# Shaping a minibinder for a single-stranded DNA-binding protein

The target is the single-stranded DNA-binding protein of *Mobiluncus mulieris*, or possibly one domain of it. The site consists mostly of strands, with exposed backbone and a mix of hydrophobic, polar and charged side chains.

Target sequence: MSKASFDVGITGNLTADPKFSEVKNGCRCYFRIAANDSYRDENGEWQTVRTAFYPCVAWGWLAKEIRDNYHKGDPVVVTGKLEVYQYLSEAAAEEQQIIQIRAEAIGKRIGADVDKE

Starting 72-residue binder: MKRYLLKVQLLKKDKKTGDYIKMPEIVEEEMEFDENLSLVEIGYRALMRNHEIADEHDASIEIVKFLRLKNN

Co-folded model of the target and the binder:
């Protein structure tokens, strides 16, 4: 039997101002993180490799916190759970699967490793 | 089997602006999974494959579509 949930942690920067909406039983905020992957090379030194982009969603009071306190470019850490949101586009005859992170916590990443050099 | 189409946009960073620029091609790949595999695990495997594609092409990446394909 497969596991139904994956805990994830992402560090990176917001790609745009978060998109807040009031919805039927609360509120929702969408945001997206540009995450830089790093690796140790054969000499043990960290190299910046590539950027991956992660769409995220937050609900309730956390959505309000993100609306009020987070902006494009902000360095963040997010923890949450992996979700797949299914969307049927009848016009395109496509059953889309949106792989996203449901945020459980967010914080600003201040001074982490960026000033050690 | 559950069948999916993964589309990944390859990106590179423009040294002059710092912006990410779309490379000319999108990598498309079909994936198949056991009928009993949960949707969230399928999504996790698509993310892992996305990162493998990034390594194979030495590029930044973004999943642009992940589509469930109909069986005949």
């Amino acid at each position: 039997m497969s596991k139904a949930s994956f805990d994830v942690g992402i560090t990176g920067n917001l790609t745009a101002d978060p998109k807040f909406s009031e919805v039927k039983n609360g509120c929702r905020c969408y945001f997206r993180i540009a995450a830089n992957d790093s690796y140790r090379d054969e000499n043990g030194e960290w190299q910046t490799v590539r950027t991956a982009f992660y769409p995220c969603v937050a609900w309730g009071w956390l959505a309000k916190e993100i609306r009020d306190n987070y902006h494009k470019g902000d360095p963040v850490v997010v923890t949450g759970k992996l979700e797949v949101y299914q969307y049927l586009s009848e016009a395109a005859a496509e059953e889309q699967q949106i792989i996203q992170i449901r945020a459980e916590a967010i914080g600003k990443r201040i001074g982490a490793d960026v000033d050690k050099e | 089997m559950k069948r999916y189409l993964l589309k990944v946009q390859l990106l590179k960073k423009d040294k002059k602006t710092g912006d990410y620029i779309k490379m000319p091609e999108i990598v498309e790949e079909e994936m198949e999974f056991d009928e009993n595999l949960s949707l969230v695990e399928i999504g996790y495997r698509a993310l892992m494959r996305n990162h493998e594609i990034a390594d194979e092409h030495d590029a930044s990446i973004e999943i642009v579509k992940f589509l469930r394909l109909k069986n005949n």

All structures and binding effects here are inferred by computation, not observed. Each round makes replacements in the current lead, initially the starting binder, and is judged against it.

## Round 1

What does E41Q/S60G do? It ranks worse. Binder Gln41, in the helix, still rests against target Phe6, but Gly60, in strand 4, loses serine's hydrogen bond to the target's Thr51 backbone. That loss, or glycine's flexibility, may be responsible.

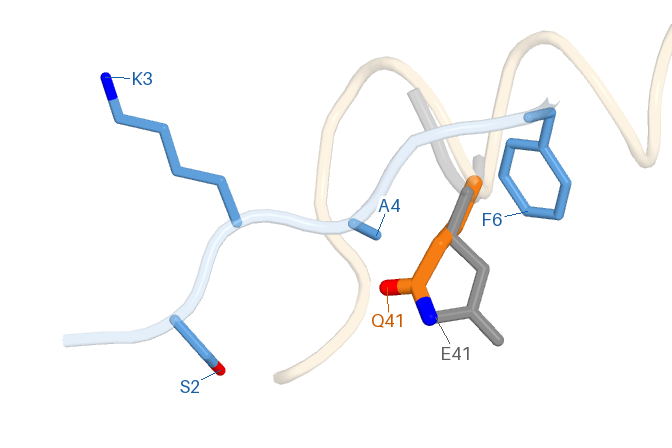
E41Q near target Ala4 and Phe6, with the old side chain gray, the new one orange and target residues blue. Each close-up shows one of several predicted models, with close polar atoms joined by dashes; only those that persist from model to model count as bonds in the text.

## Round 2

How does H51N/L67K fare? It is predicted to diminish binding. The binder's smaller Asn51 loses histidine's hydrogen bond to target Tyr54. Binder Lys67, in strand 4, gains a salt bridge to target Glu94, but packing elsewhere along that strand thins.

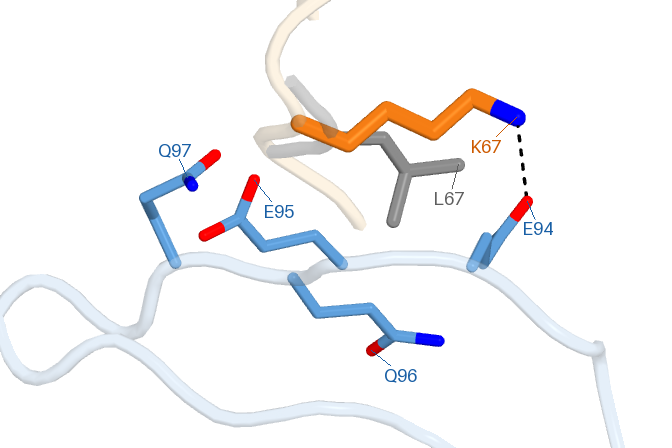
L67K beside target Glu94 and Gln96.

## Round 3

What about L39P/L67K? This pair ranks lower. Proline in the binder's helix gives up most of leucine's packing on target Val84 and Gln86. The lysine again reaches target Glu94, while binder Arg68 loses its backbone pairing with target Glu95.

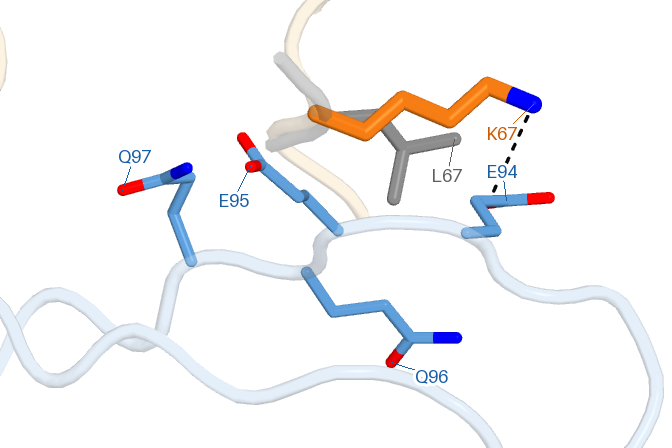
L67K with target Glu94 through Gln97.

## Round 4

Where does E41S/H51S/A54E/L67T rank? Far lower, with no reliable binding pose. The replacements shorten binder side chains that met target Phe6, Tyr54 and Gln96, but their effects cannot be separated.

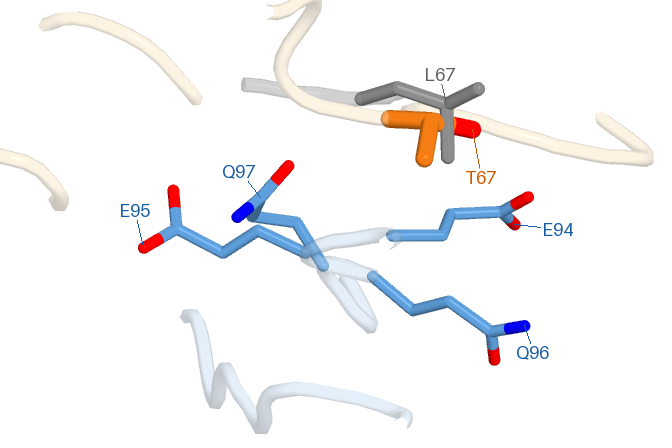
L67T near target Glu94 and Gln96.

## Round 5

What follows from A59W/R68Y? It is predicted to be strongly deleterious. The binder's loop residue 59 still only grazes target Arg50, and Tyr68 keeps the backbone pairing with target Glu95. The contacts do not explain the drop.

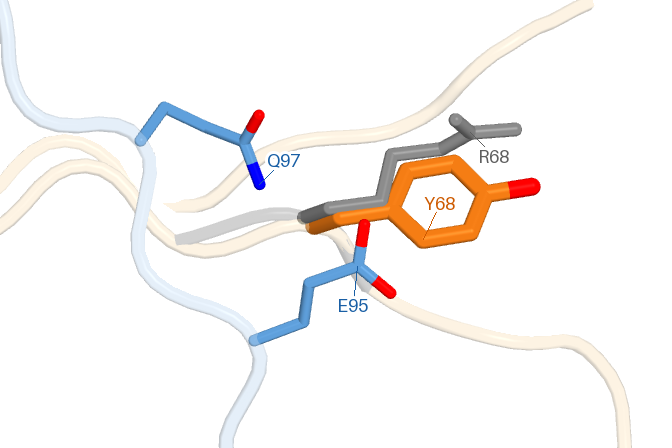
R68Y beside target Glu95 and Gln97.

## Round 6

How does L11Y/F66A compare? It ranks worse. Binder Tyr11, in strand 1, adds a hydrogen bond to target Arg32. Binder Ala66 keeps its backbone bond to target Gln97 but loses the ring's packing on Gln97 and Ile99. Neighboring contacts with target Glu94 and Glu95 vanish too, suggesting a loosened strand.

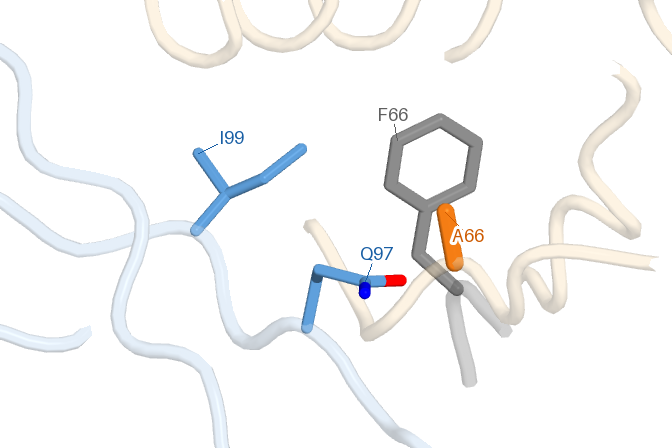
F66A opposite target Gln97 and Ile99.

## Round 7

What is the effect of E41Y/L47V/H51T/F66E? It is predicted to diminish binding sharply, and no dependable pose emerges. Binder Leu47 and Phe66 both covered target Ile99, so shrinking one and charging the other plausibly spoils a hydrophobic patch.

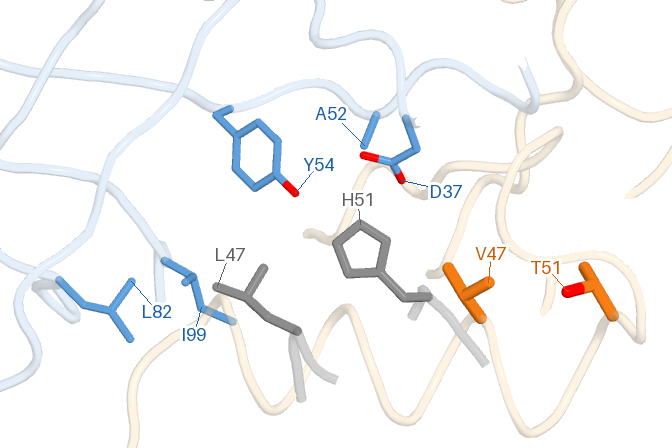
L47V/H51T laid onto the earlier design's pose, near target Tyr54, Leu82 and Ile99.

## Round 8

How does Y20F/V40A/A54M/S60F perform? It ranks far worse, without a trustworthy pose. Alanine may underfill binder Val40's place against target Phe6 and Leu82, and phenylalanine may crowd target Thr51 where serine fitted.

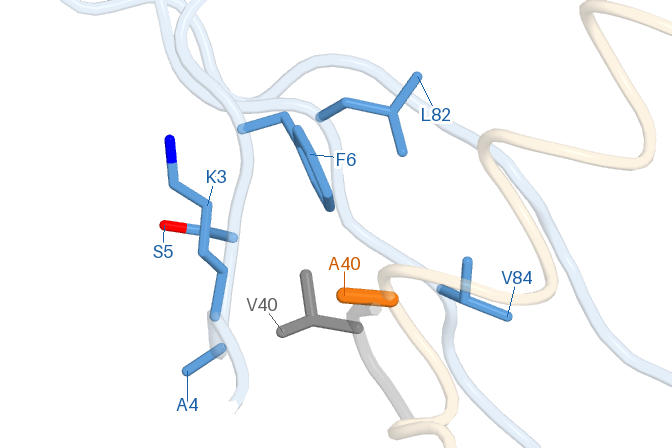
V40A near target Ala4, Phe6 and Leu82.

## Round 9

And A54P/D55H/S60A/E62D? This set ranks far lower, and its placement is uncertain. Proline can disrupt the binder's helix, while the side chains that formed a salt bridge with target Arg50 and a hydrogen bond with target Thr51 are gone.

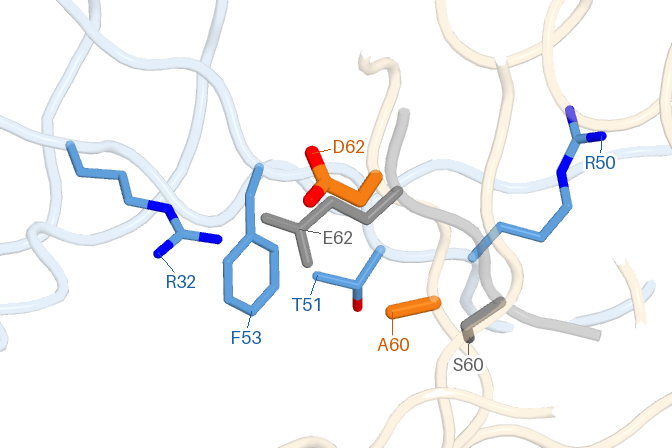
S60A/E62D beside target Arg32, Thr51 and Phe53.

## Round 10

What comes of L11A/F66L? It is predicted to be strongly deleterious. Binder Ala11 no longer reaches target Phe53, and binder Leu66 meets target Gln97 but not Ile99. Thinner hydrophobic cover in separate regions probably adds up.

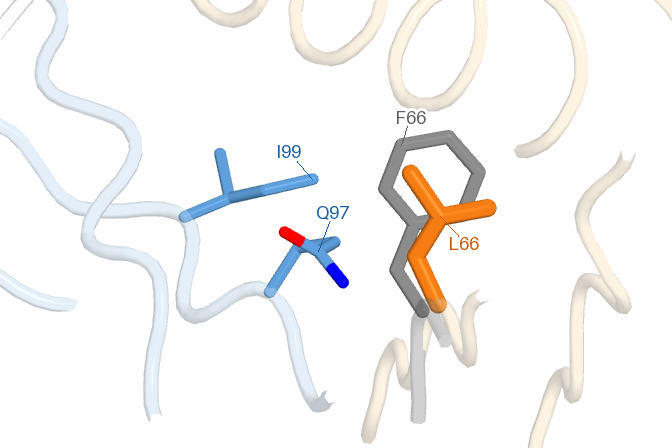
F66L facing target Gln97 and Ile99.

## Round 11

What does Y20F/Y44F do? It is predicted to boost binding and becomes the current lead. Binder Phe20, in strand 2, stays against target Thr51 and Phe53, despite losing the hydrogen bond to Thr51. Binder Phe44, in the helix, stays against target Phe6 and Leu82. Removing hydroxyls may make these rings easier to bury.

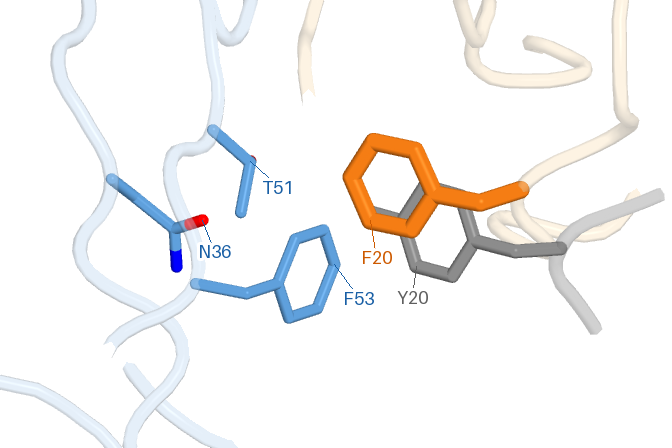
Y20F beside target Thr51 and Phe53.

## Round 12

How does N50R/A54M/I61A/E62D fare? It ranks higher, and all four replacements carry forward. Where asparagine made no lasting contact, binder Arg50 lies against target Ala52 and hydrogen-bonds to the Phe53 backbone. Binder Met54 spreads over target Arg50, Thr51 and Ala52.

Binder Ala61 gives up packing on target Ala52 but retains backbone pairing with Thr51, and binder Asp62 preserves the salt bridge to target Arg32. The longer helix side chains plausibly fill space that isoleucine vacates, though no replacement is isolated.

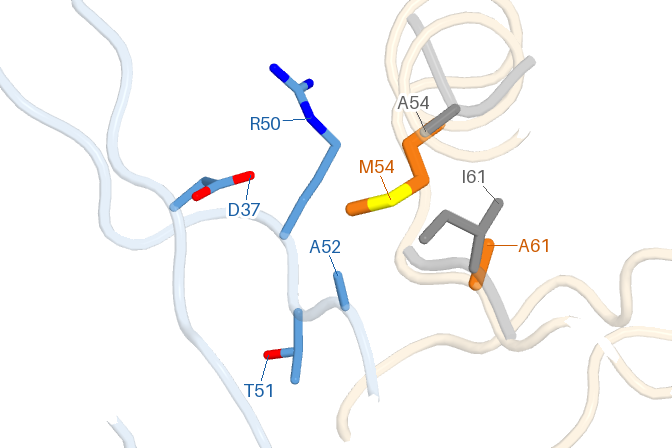
I61A/A54M near target Arg50, Thr51 and Ala52.

## Round 13

Where does L11I/D55M/D58K/L67D rank? Lower than the current lead. Binder Ile11 still meets target Phe53, but positions 55 and 58 lose their salt bridges to target Arg50. Binder Asp67 puts negative charge near target Glu94, and repulsion may explain the lost backbone pairing on either side.

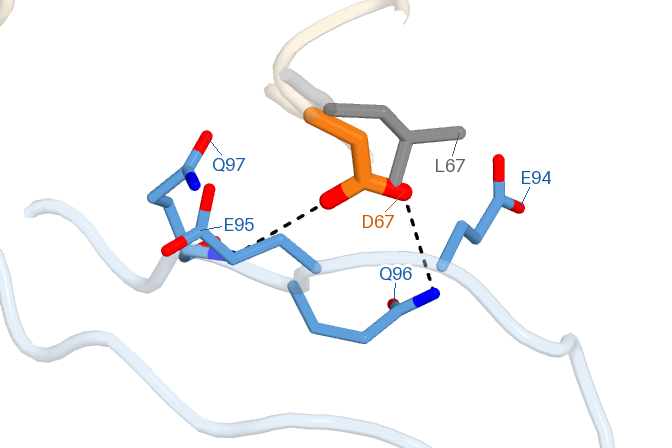
L67D near target Glu94 and Gln96.

## Round 14

What about F44V/D62E? It is predicted to be about neutral and is not kept. Binder Val44 still contacts target Phe6 and Leu82, and binder Glu62 still pairs with target Arg32. Elsewhere, some packing on target Phe6 goes, while a hydrogen bond to target Tyr54 appears.

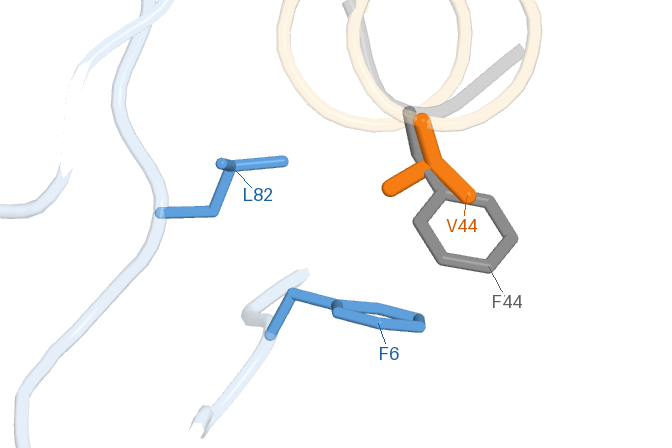
F44V against target Phe6 and Leu82.

## Round 15

How does R50V/F66L compare? It ranks far worse. Binder Val50 loses arginine's hold on target Ala52 and Phe53, and binder Leu66 loses the packing on target Gln97 and Ile99. Both side chains appear too small for their places.

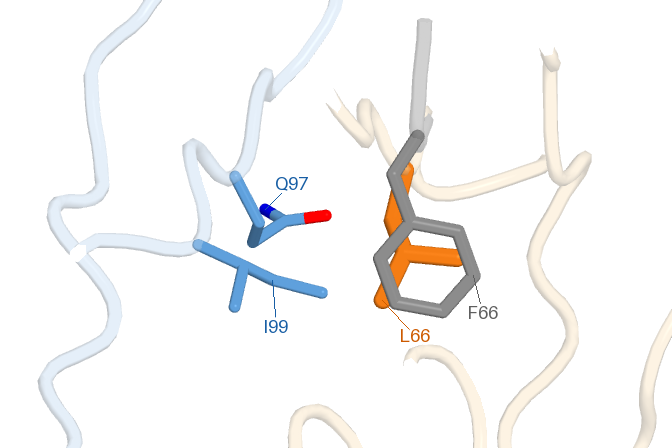
F66L beside target Gln97 and Ile99.

## Round 16

What follows from D55L/K65L? It is predicted to be deleterious. The binder trades salt bridges with target Arg50 and Glu94 for leucine packing on target Arg50 and Gln96. Hydrophobic side chains may be a poor match for these polar partners.

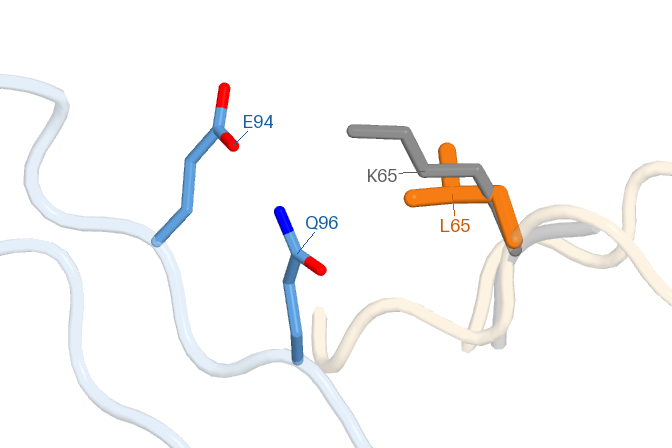
K65L near target Glu94 and Gln96.

## Round 17

What is the effect of E41R/D55G? It is predicted to be beneficial and becomes the current lead. Binder Arg41 loses glutamate's contact with target Ala4 and Phe6, and binder Gly55 gives up the salt bridge to target Arg50. The contacts do not account for the gain, but that bridge appears dispensable.

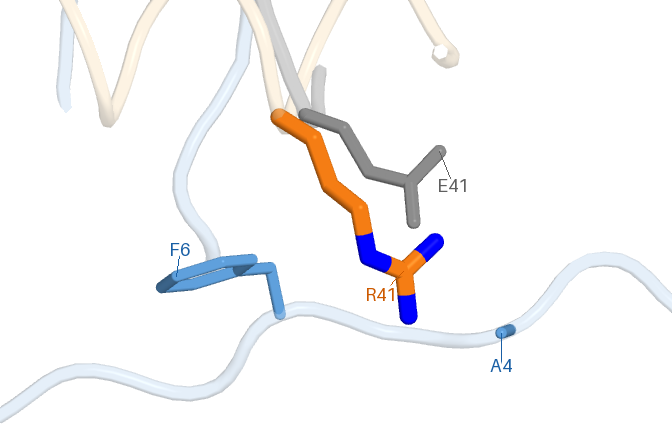
E41R near target Ala4 and Phe6.

## Round 18

How does F20I/L39W/M54Y/F66S perform? It ranks far lower, with no credible pose. The binder loses the rings that covered target Phe53 and Ile99, and adds bulk near target Val84 and Ala52. Either gaps or crowding could contribute.

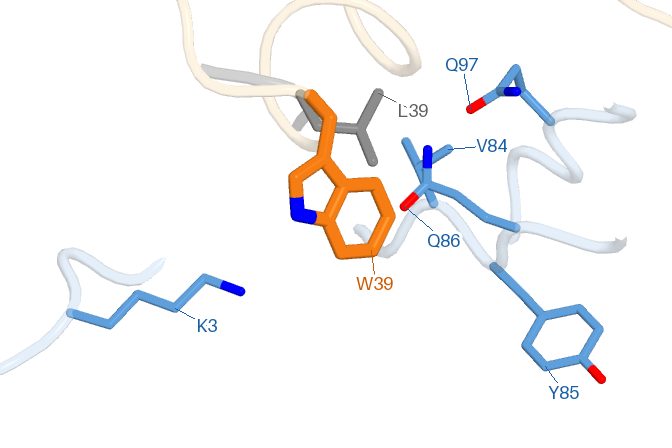
L39W laid onto the earlier design's pose, near target Val84 and Gln86.

## What this target wants

The best design comes from round 17 and carries Y20F/E41R/Y44F/N50R/A54M/D55G/I61A/E62D. It ranks far better than the start, with a confidently predicted interface.

Final binder: MKRYLLKVQLLKKDKKTGDFIKMPEIVEEEMEFDENLSLVRIGFRALMRRHEIMGEHDASADIVKFLRLKNN

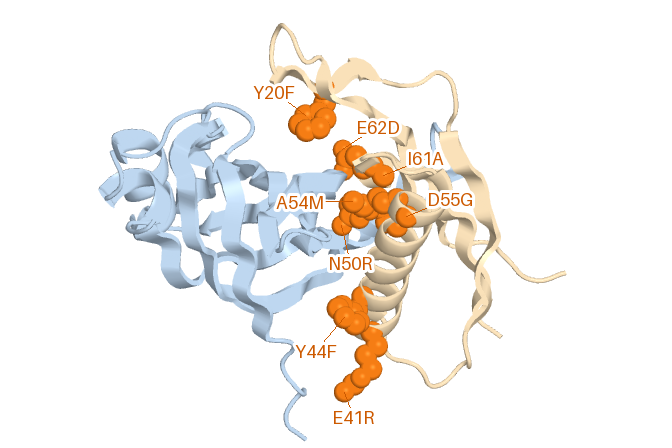
The final complex, with the target pale blue, the binder pale orange and side chains that differ from the start as orange spheres.

The predictions favor a binder strand that pairs its backbone with the target's, through binder positions 61, 66 and 68 against target Thr51, Gln97 and Glu95. Along it, they favor binder Ser60 for bonding to target Thr51, either acidic residue at 62 for target Arg32, Lys65 for target Glu94, and Phe66 and Leu67 for packing. Every variant that replaces Phe66 ranks lower, though always with other changes present.

They also favor hydrophobic cover: binder Leu11 and Phe20 on target Phe53, and binder Leu39, Val40, Phe44 and Leu47 across target Phe6, Leu82, Val84 and Ile99. Position 44 appears to tolerate valine. Around target Ala52, the favored combination is the binder's long Arg50 and Met54 with a small Ala61, while binder Asp58 pairs with target Arg50.

Since replacements were always tested in groups, the cautions are inferences: avoid proline in the binder's helix, less cover over target Phe53 or Ile99, and negative charge beside target Glu94. An extra salt bridge or hydrogen bond does not ensure better predicted binding, particularly when packing or backbone pairing is lost with it.